Student: What chemical problem does this site on the ParB/Sulfiredoxin domain-containing protein pose?

Tutor: It mixes acidic loop residues with lysines, arginines and tryptophans, so a binder must accommodate both charges as well as broad aromatic rings. Structures and outcomes here are computed, not measured.

Student: Take this target sequence: MGKTYSVDALLDLTRNTPVVDFDLKRVTWMIDDDYDVKRMRAADISVPIIVTQLPTGEWVTLDGYHRVIKAAWQEKRKTIPAKIVTPQMLKTL

The starting antibody Fv is: VH: QVQLVQSGAELKKPGSSVKVSCKASGYTFTNYEINWVKQAPGQGLEWIGRIIAGPDITHYNQDFKDKATLTVDKSTNTAYMELSSLRSEDTAVYYCARLRRSILPDWGQGTLVTVSS VL: DIQMTQSPSTLSASVGDRVTITCKASENAYGFLSWYQQKPGKAPKLLIYGTSRLHTGVPSRFSGSGSGTDFTLTISSLQPDDFATYYCGQNDLWIFTFGQGTKVEVK

The predicted pose of the binder on its target:
């Protein structure tokens, strides 16, 4: 069965990971018809998103999809606080 | 199949306003952005702005923020662009287009707006 | 705001020619550049997205390449149907930007 990462596991994995200002343009490319307007409006964009870079160079959002959408569309931000995880770190889950 | 059907051509006098419609079908209207594009005679494409139909959020090209007003009617799956204080340089074909995954794959047929005395 | 600069503005070519059009972005596009074709009196249509991916129904003689700020559209062997104006485009967060266009016309 295809595996997604639980938010709790990601939060635990990243509790000591530094927060960086992350360029939203790297992750807004996947915005599509799978967002929820109510969740987007309720999102707290001060909470760091969790991202990883694929071996092919693309950035993906592991946690914080609705925070990305709110930051870009509603708040017109260029950056968002983020924690970067490596594929190696993800293998421990 | 996605379709965007625009209202017909308009002939307007300077100083008046015009409201162009864009009726969407073939997809969930509230899940996507509608973008508006100007093309003056013999000129290139100029992005005017967008409205994100679900949250009703608008973004404008700064050159158009005092000229264009974007709205939606969710009950009819229709986007609107109103142009105010029309002048001769507003003469153009105006397109609506749906944005999906950062690209514009679906376009309306265009609406010619002509401003003359 | 990101600016998109195409070159050339006009290109004269014959059927069978290899045609190359370039697009430069004022900021990193992260590979999210698209190409559109427009014929007189018609709406633009999408040709290429994600820098190099052909949209459904687009002939394989069209190709796209580039990275960072520099991007290229190539028509490997120009056909009569390919005389048109070509635009690059980029969605940059809350704005969309087109290049100024490249008209490909009969030599």
């Amino acid at each position: 069965m295809g595996k997604t990462y639980s938010v709790d596991a990601l939060l635990d994995l990243t509790r000591n990971t530094p927060v960086v200002d992350f360029d939203l343009k790297r992750v807004t490319w996947m915005i599509d018809d799978d967002y929820d307007v109510k969740r987007m409006r309720a999102a707290d964009i001060s909470v760091p998103i969790i991202v990883t870079q694929l071996p092919t160079g693309e950035w993906v959002t592991l946690d914080g999809y609705h925070r990305v959408i709110k930051a870009a569309w509603q708040e017109k931000r260029k950056t968002i606080p983020a924690k970067i995880v490596t594929p190696q770190m993800l293998k421990t889950l | 199949q996605v379709q965007l059907v625009q209202s017909g051509a308009e002939l307007k006098k300077p100083g008046s306003s015009v409201k162009v419609s864009c009726k969407a079908s073939g997809y969930t209207f509230t899940n996507y952005e509608i973008n508006w594009v100007k093309q003056a005679p013999g000129q290139g494409l100029e992005w005017i702005g967008r409205i994100i139909a679900g949250p009703d959020i608008t973004h404008y090209n700064q050159d158009f923020k005092d000229k264009a007003t974007l709205t939606v009617d969710k009950s009819t799956n229709t986007a609107y662009m109103e142009l105010s204080s029309l002048r001769s340089e507003d003469t153009a074909v105006y397109y609506c287009a749906r944005l999906r995954r950062s690209i514009l794959p679906d376009w309306g047929q265009g609406t010619l707006v002509t401003v003359s005395s | 705001d990101i600016q998109m600069t195409q070159s050339p503005s006009t290109l004269s070519a014959s059927v069978g020619d290899r045609v190359t059009i370039t697009c430069k972005a004022s900021e990193n596009a992260y590979g999210f550049l698209s190409w559109y074709q427009q014929k007189p009196g018609k709406a633009p249509k999408l040709l290429i997205y994600g820098t190099s991916r052909l949209h459904t129904g687009v002939p394989s003689r069209f190709s796209g390449s580039g990275s960072g700020t520099d991007f290229t559209l190539t028509i490997s062997s120009l056909q009569p149907d390919d005389f048109a104006t070509y635009y690059c485009g980029q969605n940059d967060l809350w704005i969309f930007t087109f290049g100024q266009g490249t008209k490909v016309e009969v030599k």

Numbering is sequential along each chain. What happens with VH Arg100Gln and VL Leu93Gln?

Tutor: They are predicted to be very harmful. In CDR-H3, VH Arg100 forms a salt bridge with target Asp32, which glutamine only grazes. In CDR-L3, VL Leu93 rests against target Leu24, Lys25 and Lys78; glutamine instead meets Ala72 and hydrogen-bonds to the Arg77 backbone. Either loss could matter. We keep the start as our template, the best design so far.

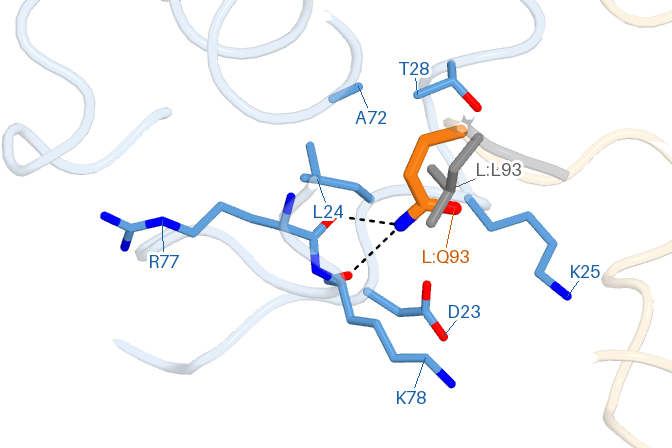
VL Leu93Gln near target Leu24, Lys25, Ala72, Arg77 and Lys78, with the old side chain gray, the new one orange and target residues blue. Dashes in these pictures mark polar contacts in a single prediction; the text counts only contacts that most of the models share.

Student: What about VH Asn31Tyr with VH Ile57Leu?

Tutor: This mutant is expected to be a much weaker binder. Tyrosine keeps asparagine's contact with target Asp33, but leucine, in CDR-H2, loses isoleucine's packing on target Trp73 and Gln74 and only brushes Met40. Branching may matter there, though the mutations are not tested separately.

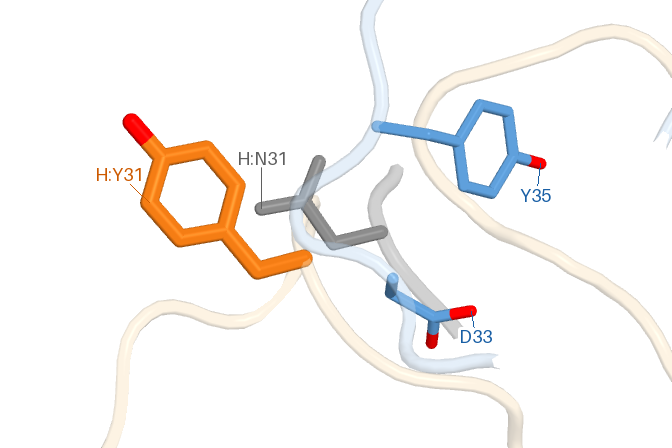
VH Asn31Tyr beside target Asp33 and Tyr35.

Student: And VH Ile52Leu and Arg101Gln, with VL Tyr30Arg and Leu93Phe?

Tutor: The set is predicted to be severely harmful. In the template, VH Ile52 touches target Trp73, VH Arg101 pairs with Asp32, and VL Tyr30 and Leu93 flank Lys25. The mutant has no reliable pose, so its new contacts are unknown.

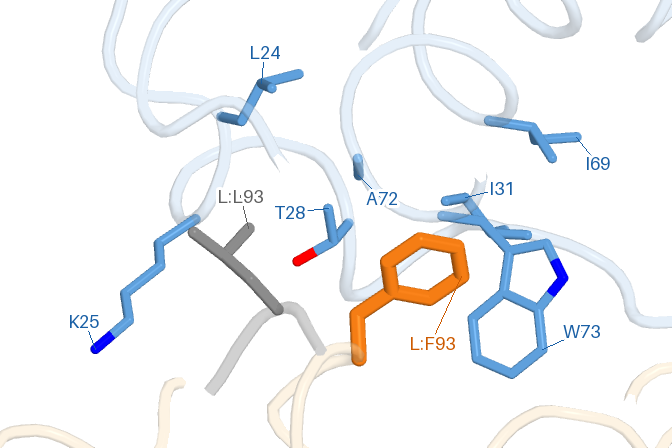
VL Leu93Phe near target Leu24, Lys25, Ala72 and Trp73.

Student: How does VH Glu33Gln fare alone?

Tutor: It is predicted to be helpful and becomes the template. This CDR-H1 glutamate hydrogen-bonds to target Trp73, whereas glutamine packs against it. A neutral amide is probably easier to bury beside that ring than a carboxylate, which is costly to strip of water.

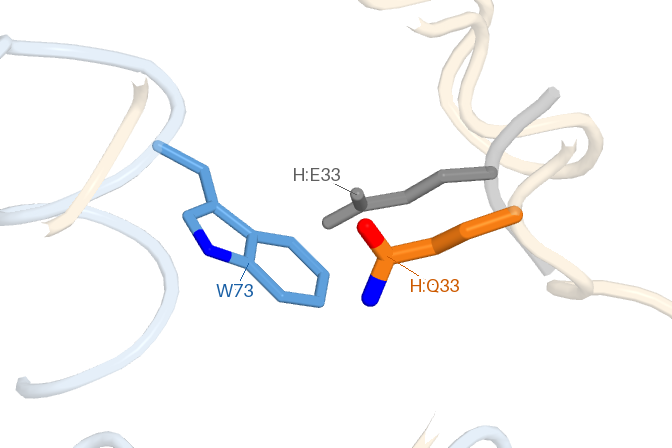
VH Glu33Gln beside target Trp73.

Student: Suppose we combine VH Phe29Leu, Tyr32Asn and Gly54Thr with VL Arg53Leu?

Tutor: That is predicted to be harmless, without improving on the template, which stays. VH positions 29 and 32 make marginal contact at most, before and after. VH Thr54 rests on target Val37, which glycine only skims, and adds a backbone hydrogen bond with Tyr35. VL Arg53's salt bridge to target Glu58 disappears, so gains and losses may cancel.

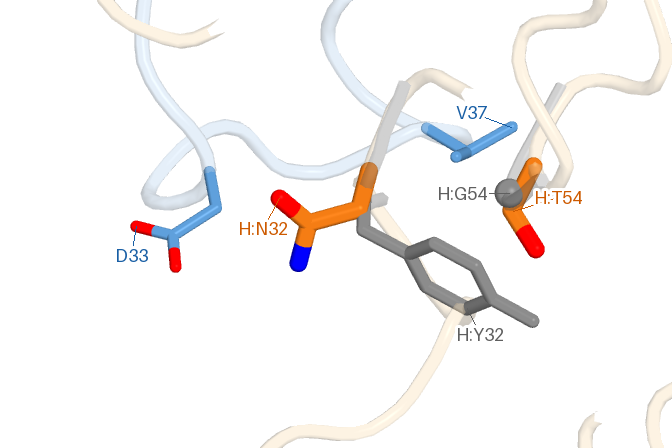
VH Gly54Thr and Tyr32Asn near target Asp33 and Val37.

Student: What of VH Gly54Thr with VL Asn28Ser, Tyr30Val and Phe32Leu?

Tutor: A far weaker binder is expected. In CDR-L1, Tyr30 hydrogen-bonds to target Asp23 and lies across Lys25 and Arg26; valine keeps only Lys25. VL Ser28 loses asparagine's backbone hydrogen bond with Lys25, and VL Leu32 keeps target Trp29 but loses Arg26. Since VH Thr54, now barely in contact, is tolerated in the previous mutant, the smaller VL side chains are likelier causes.

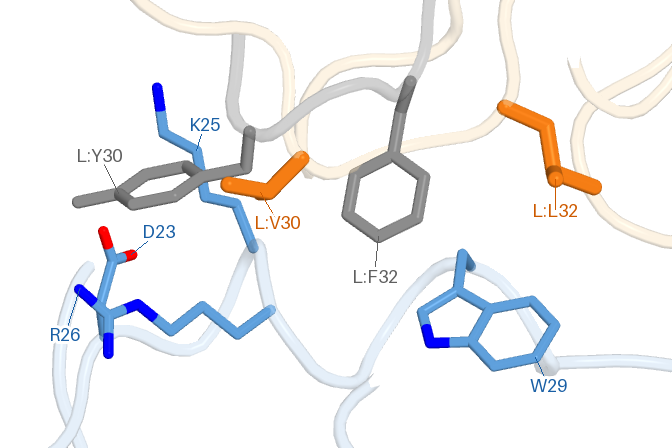
VL Tyr30Val and Phe32Leu near target Asp23, Lys25, Arg26 and Trp29.

Student: And VL Gly31Asn with VL Phe32Asn?

Tutor: This mutant is expected to be a stronger binder, and both mutations enter the template. Where glycine has no stable contact, VL Asn31 lies against target Trp29 and hydrogen-bonds to Glu58. VL Asn32 trades phenylalanine's packing on target Arg26 and Trp29 for a hydrogen bond to the Lys25 backbone, while VL Gln90 also bonds to Lys25. Amides seem to suit this partly polar surface, though the credit cannot be divided.

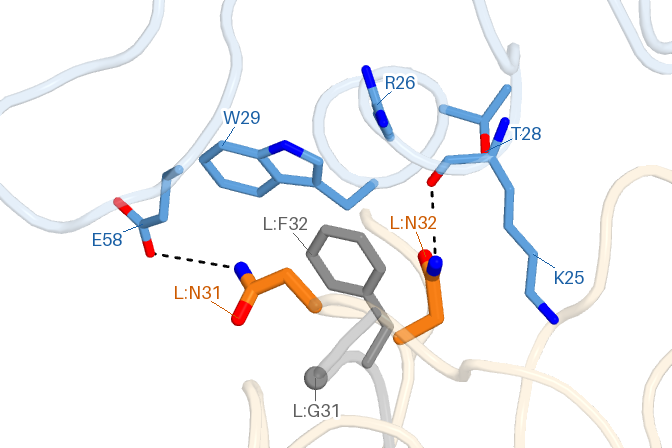
VL Gly31Asn and Phe32Asn near target Lys25, Arg26, Trp29 and Glu58.

Student: What happens with VH Asn31Ala, Tyr32Arg and Arg100Ala, plus VL Tyr30Arg?

Tutor: They are predicted to be highly harmful, and no dependable pose emerges. They remove the amide of VH Asn31, which bonds to the target backbone at Asp33 and Tyr35, along with VH Arg100's salt bridge and VL Tyr30's ring. Arginine beside target Lys25 and Arg26 might also be repelled, but that is conjecture.

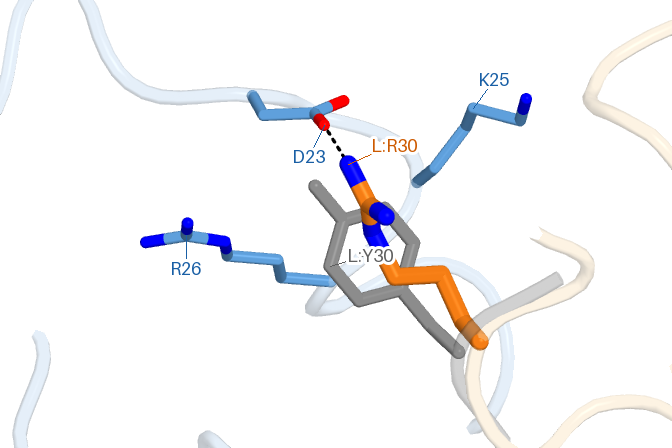
VL Tyr30Arg near target Asp23, Lys25 and Arg26.

Student: How about VH Tyr32His, Pro55Gln and Arg100Tyr, with VL Asn91Glu?

Tutor: Together they are predicted to be harmless, leaving the template unchanged. VH Gln55 loses proline's contact with target Met40 but keeps Tyr35 and Val37, adding a hydrogen bond to Tyr35. VH Tyr100 gives up the salt bridge yet covers target Asp32 and Asp33, so that charge pair appears dispensable in this combination. The other two positions remain peripheral.

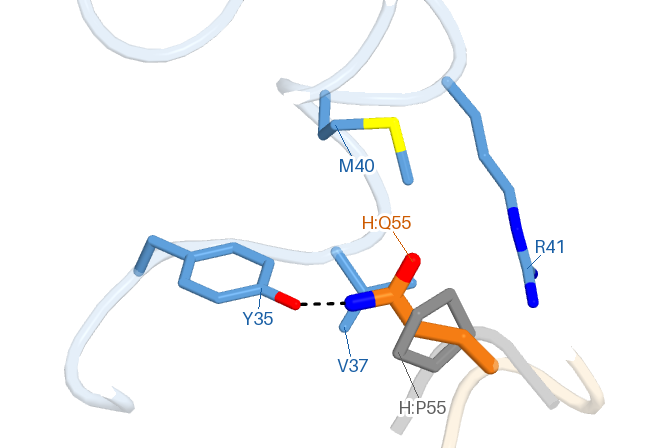
VH Pro55Gln near target Tyr35, Val37, Met40 and Arg41.

Student: And VH Gly54Met with VL Asp92Tyr?

Tutor: We expect a much weaker binder. VL Tyr92 still touches target Lys25 but loses aspartate's salt bridge, and a new one from VL Glu27 apparently does not compensate. VH Met54 leans on target Val37, while VH Asn31 loses Tyr35 and VH Pro55 loses its backbone bond with Arg41. Added bulk, lost charge or both may be responsible.

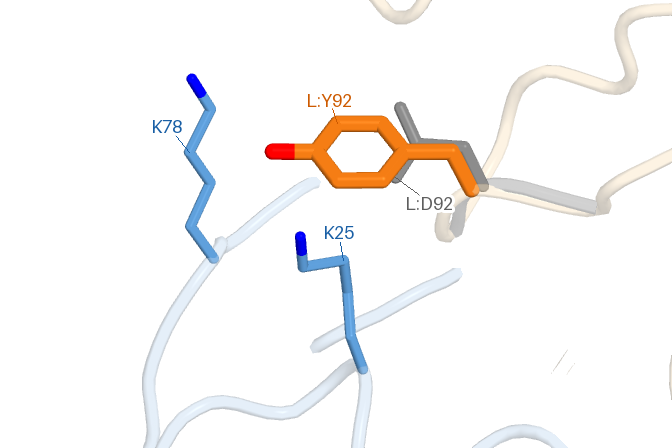
VL Asp92Tyr near target Lys25 and Lys78.

Student: What about VH Asp56Ser with VL Trp94Phe?

Tutor: The pair is predicted to be very harmful. VH Asp56 only grazes target Arg41, and serine has no lasting contact. VL Trp94 spans target Lys76, Arg77 and Lys78, whereas phenylalanine misses Arg77, perhaps because one ring covers less of these long side chains. VH Gln33 also loses its packing on target Trp73.

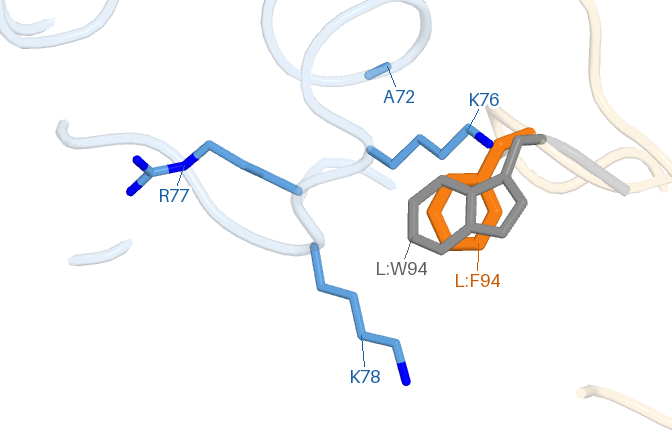
VL Trp94Phe near target Ala72, Lys76, Arg77 and Lys78.

Student: What of VH Leu99Glu and Ile103Ser, with VL Asn91Leu and Ile95Leu?

Tutor: These are predicted to be helpful, and all four join the template. Their own contacts do not explain why: VH Glu99 newly brushes target Trp73, VL position 91 still skims Lys25, and the others make no steady contact. The effect may be indirect. VH Gln33 gains a hydrogen bond to target Tyr35, VH Arg50 meets Trp73, and VL Asn32 bonds to the Trp29 backbone, although VL Asn31 loses its bond to Glu58 and VL Trp94 loses Lys78.

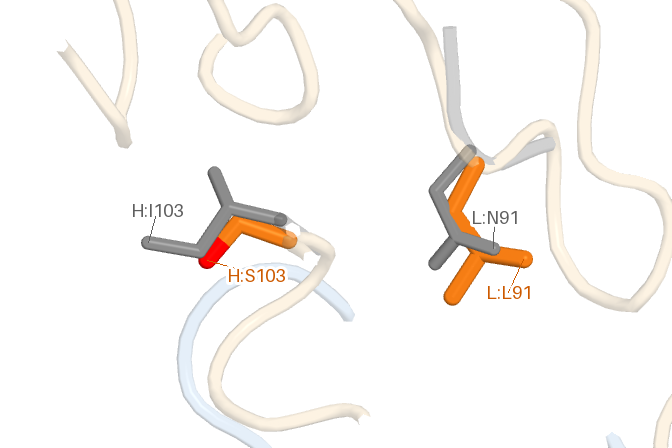
VL Asn91Leu and VH Ile103Ser, with no target residue close enough to draw.

Student: And VL Leu91Phe alone?

Tutor: It is predicted to be harmless, and the template keeps leucine. Both side chains barely reach target Lys25, which may explain the indifference.

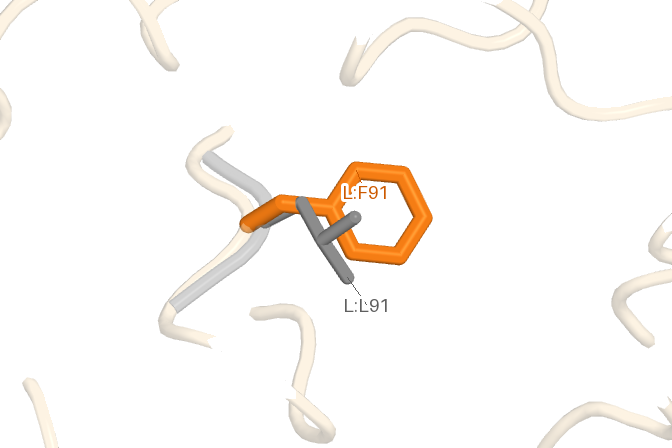
VL Leu91Phe, with no target residue near enough to show.

Student: How do VH Asn31Ser, Ile52Thr and Pro55Ala fare with VL Trp94Phe?

Tutor: That mutant is expected to be a weaker binder. VH Ser31 trades target Tyr35 for Asp34, while VH Thr52 keeps Trp73. VH Ala55 loses proline's packing on Val37 and Met40, though it gains a backbone bond with Arg41. VL Phe94 retains Lys76 but loses Ala72 and Arg77. Smaller side chains seem to leave too much surface uncovered.

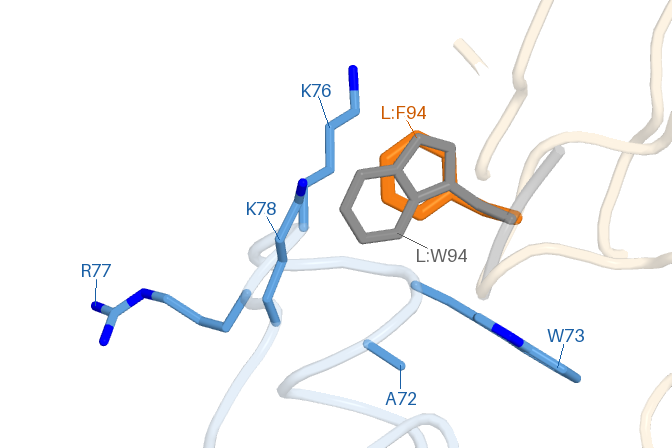
VL Trp94Phe near target Ala72, Trp73, Lys76, Arg77 and Lys78.

Student: And VH Tyr27Trp?

Tutor: It is predicted to be harmless, presumably because neither ring steadily touches the target. The template stays.

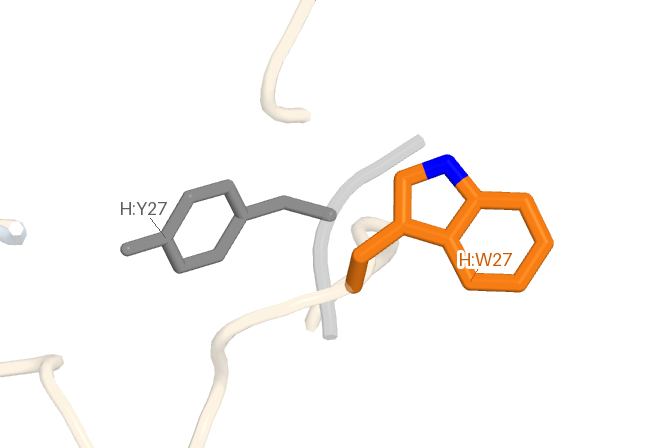
VH Tyr27Trp, with the old binder laid onto the new pose and no target residue close enough to draw.

Student: Which design is best overall?

Tutor: The template carrying VH Glu33Gln, Leu99Glu and Ile103Ser, with VL Gly31Asn, Phe32Asn, Asn91Leu and Ile95Leu. It is expected to be a far stronger binder than the start, and its interface is confidently modelled.

Its sequence is: VH: QVQLVQSGAELKKPGSSVKVSCKASGYTFTNYQINWVKQAPGQGLEWIGRIIAGPDITHYNQDFKDKATLTVDKSTNTAYMELSSLRSEDTAVYYCARERRSSLPDWGQGTLVTVSS VL: DIQMTQSPSTLSASVGDRVTITCKASENAYNNLSWYQQKPGKAPKLLIYGTSRLHTGVPSRFSGSGSGTDFTLTISSLQPDDFATYYCGQLDLWLFTFGQGTKVEVK

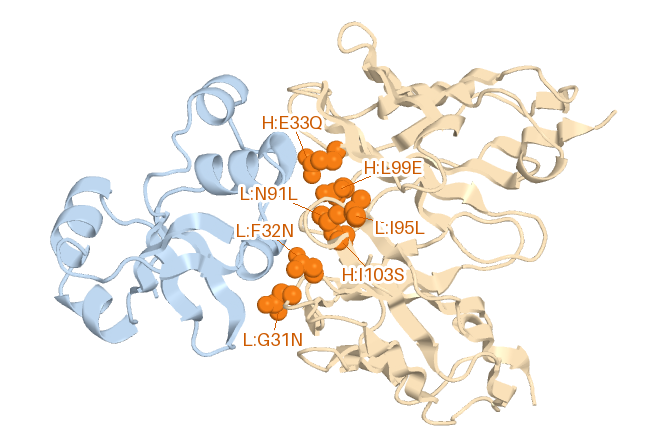
The final complex, with the target pale blue, the binder pale orange and side chains differing from the start as orange spheres.

Student: So what does this target want?

Tutor: The predictions favor neutral glutamine at VH 33 beside target Trp73, the only gain traced to a single mutation. They retain VH Ile52, Ile57 and His59 around Trp73 and Gln74, VH Asn31 at Tyr35, and VH Pro55 on Val37 and Met40. VH Arg98, Arg100 and Arg101 meet target Asp32 and Asp33, although tyrosine at VH 100 is tolerated in one combination.

In VL, they favor paired asparagines at 31 and 32 near target Trp29. Target Lys25 is served by VL Tyr30's ring, Asp92's charge and Leu93's hydrophobic side chain, while VL Trp94 spreads over target Lys76 and Arg77.

Avoid restoring the charge at VH 33, and be wary of replacing VL Tyr30, removing the acid at VL 92 or shrinking VL Trp94, though those three warnings rest on combined mutations. Larger rings at VH 27 or VL 91 bring no predicted gain.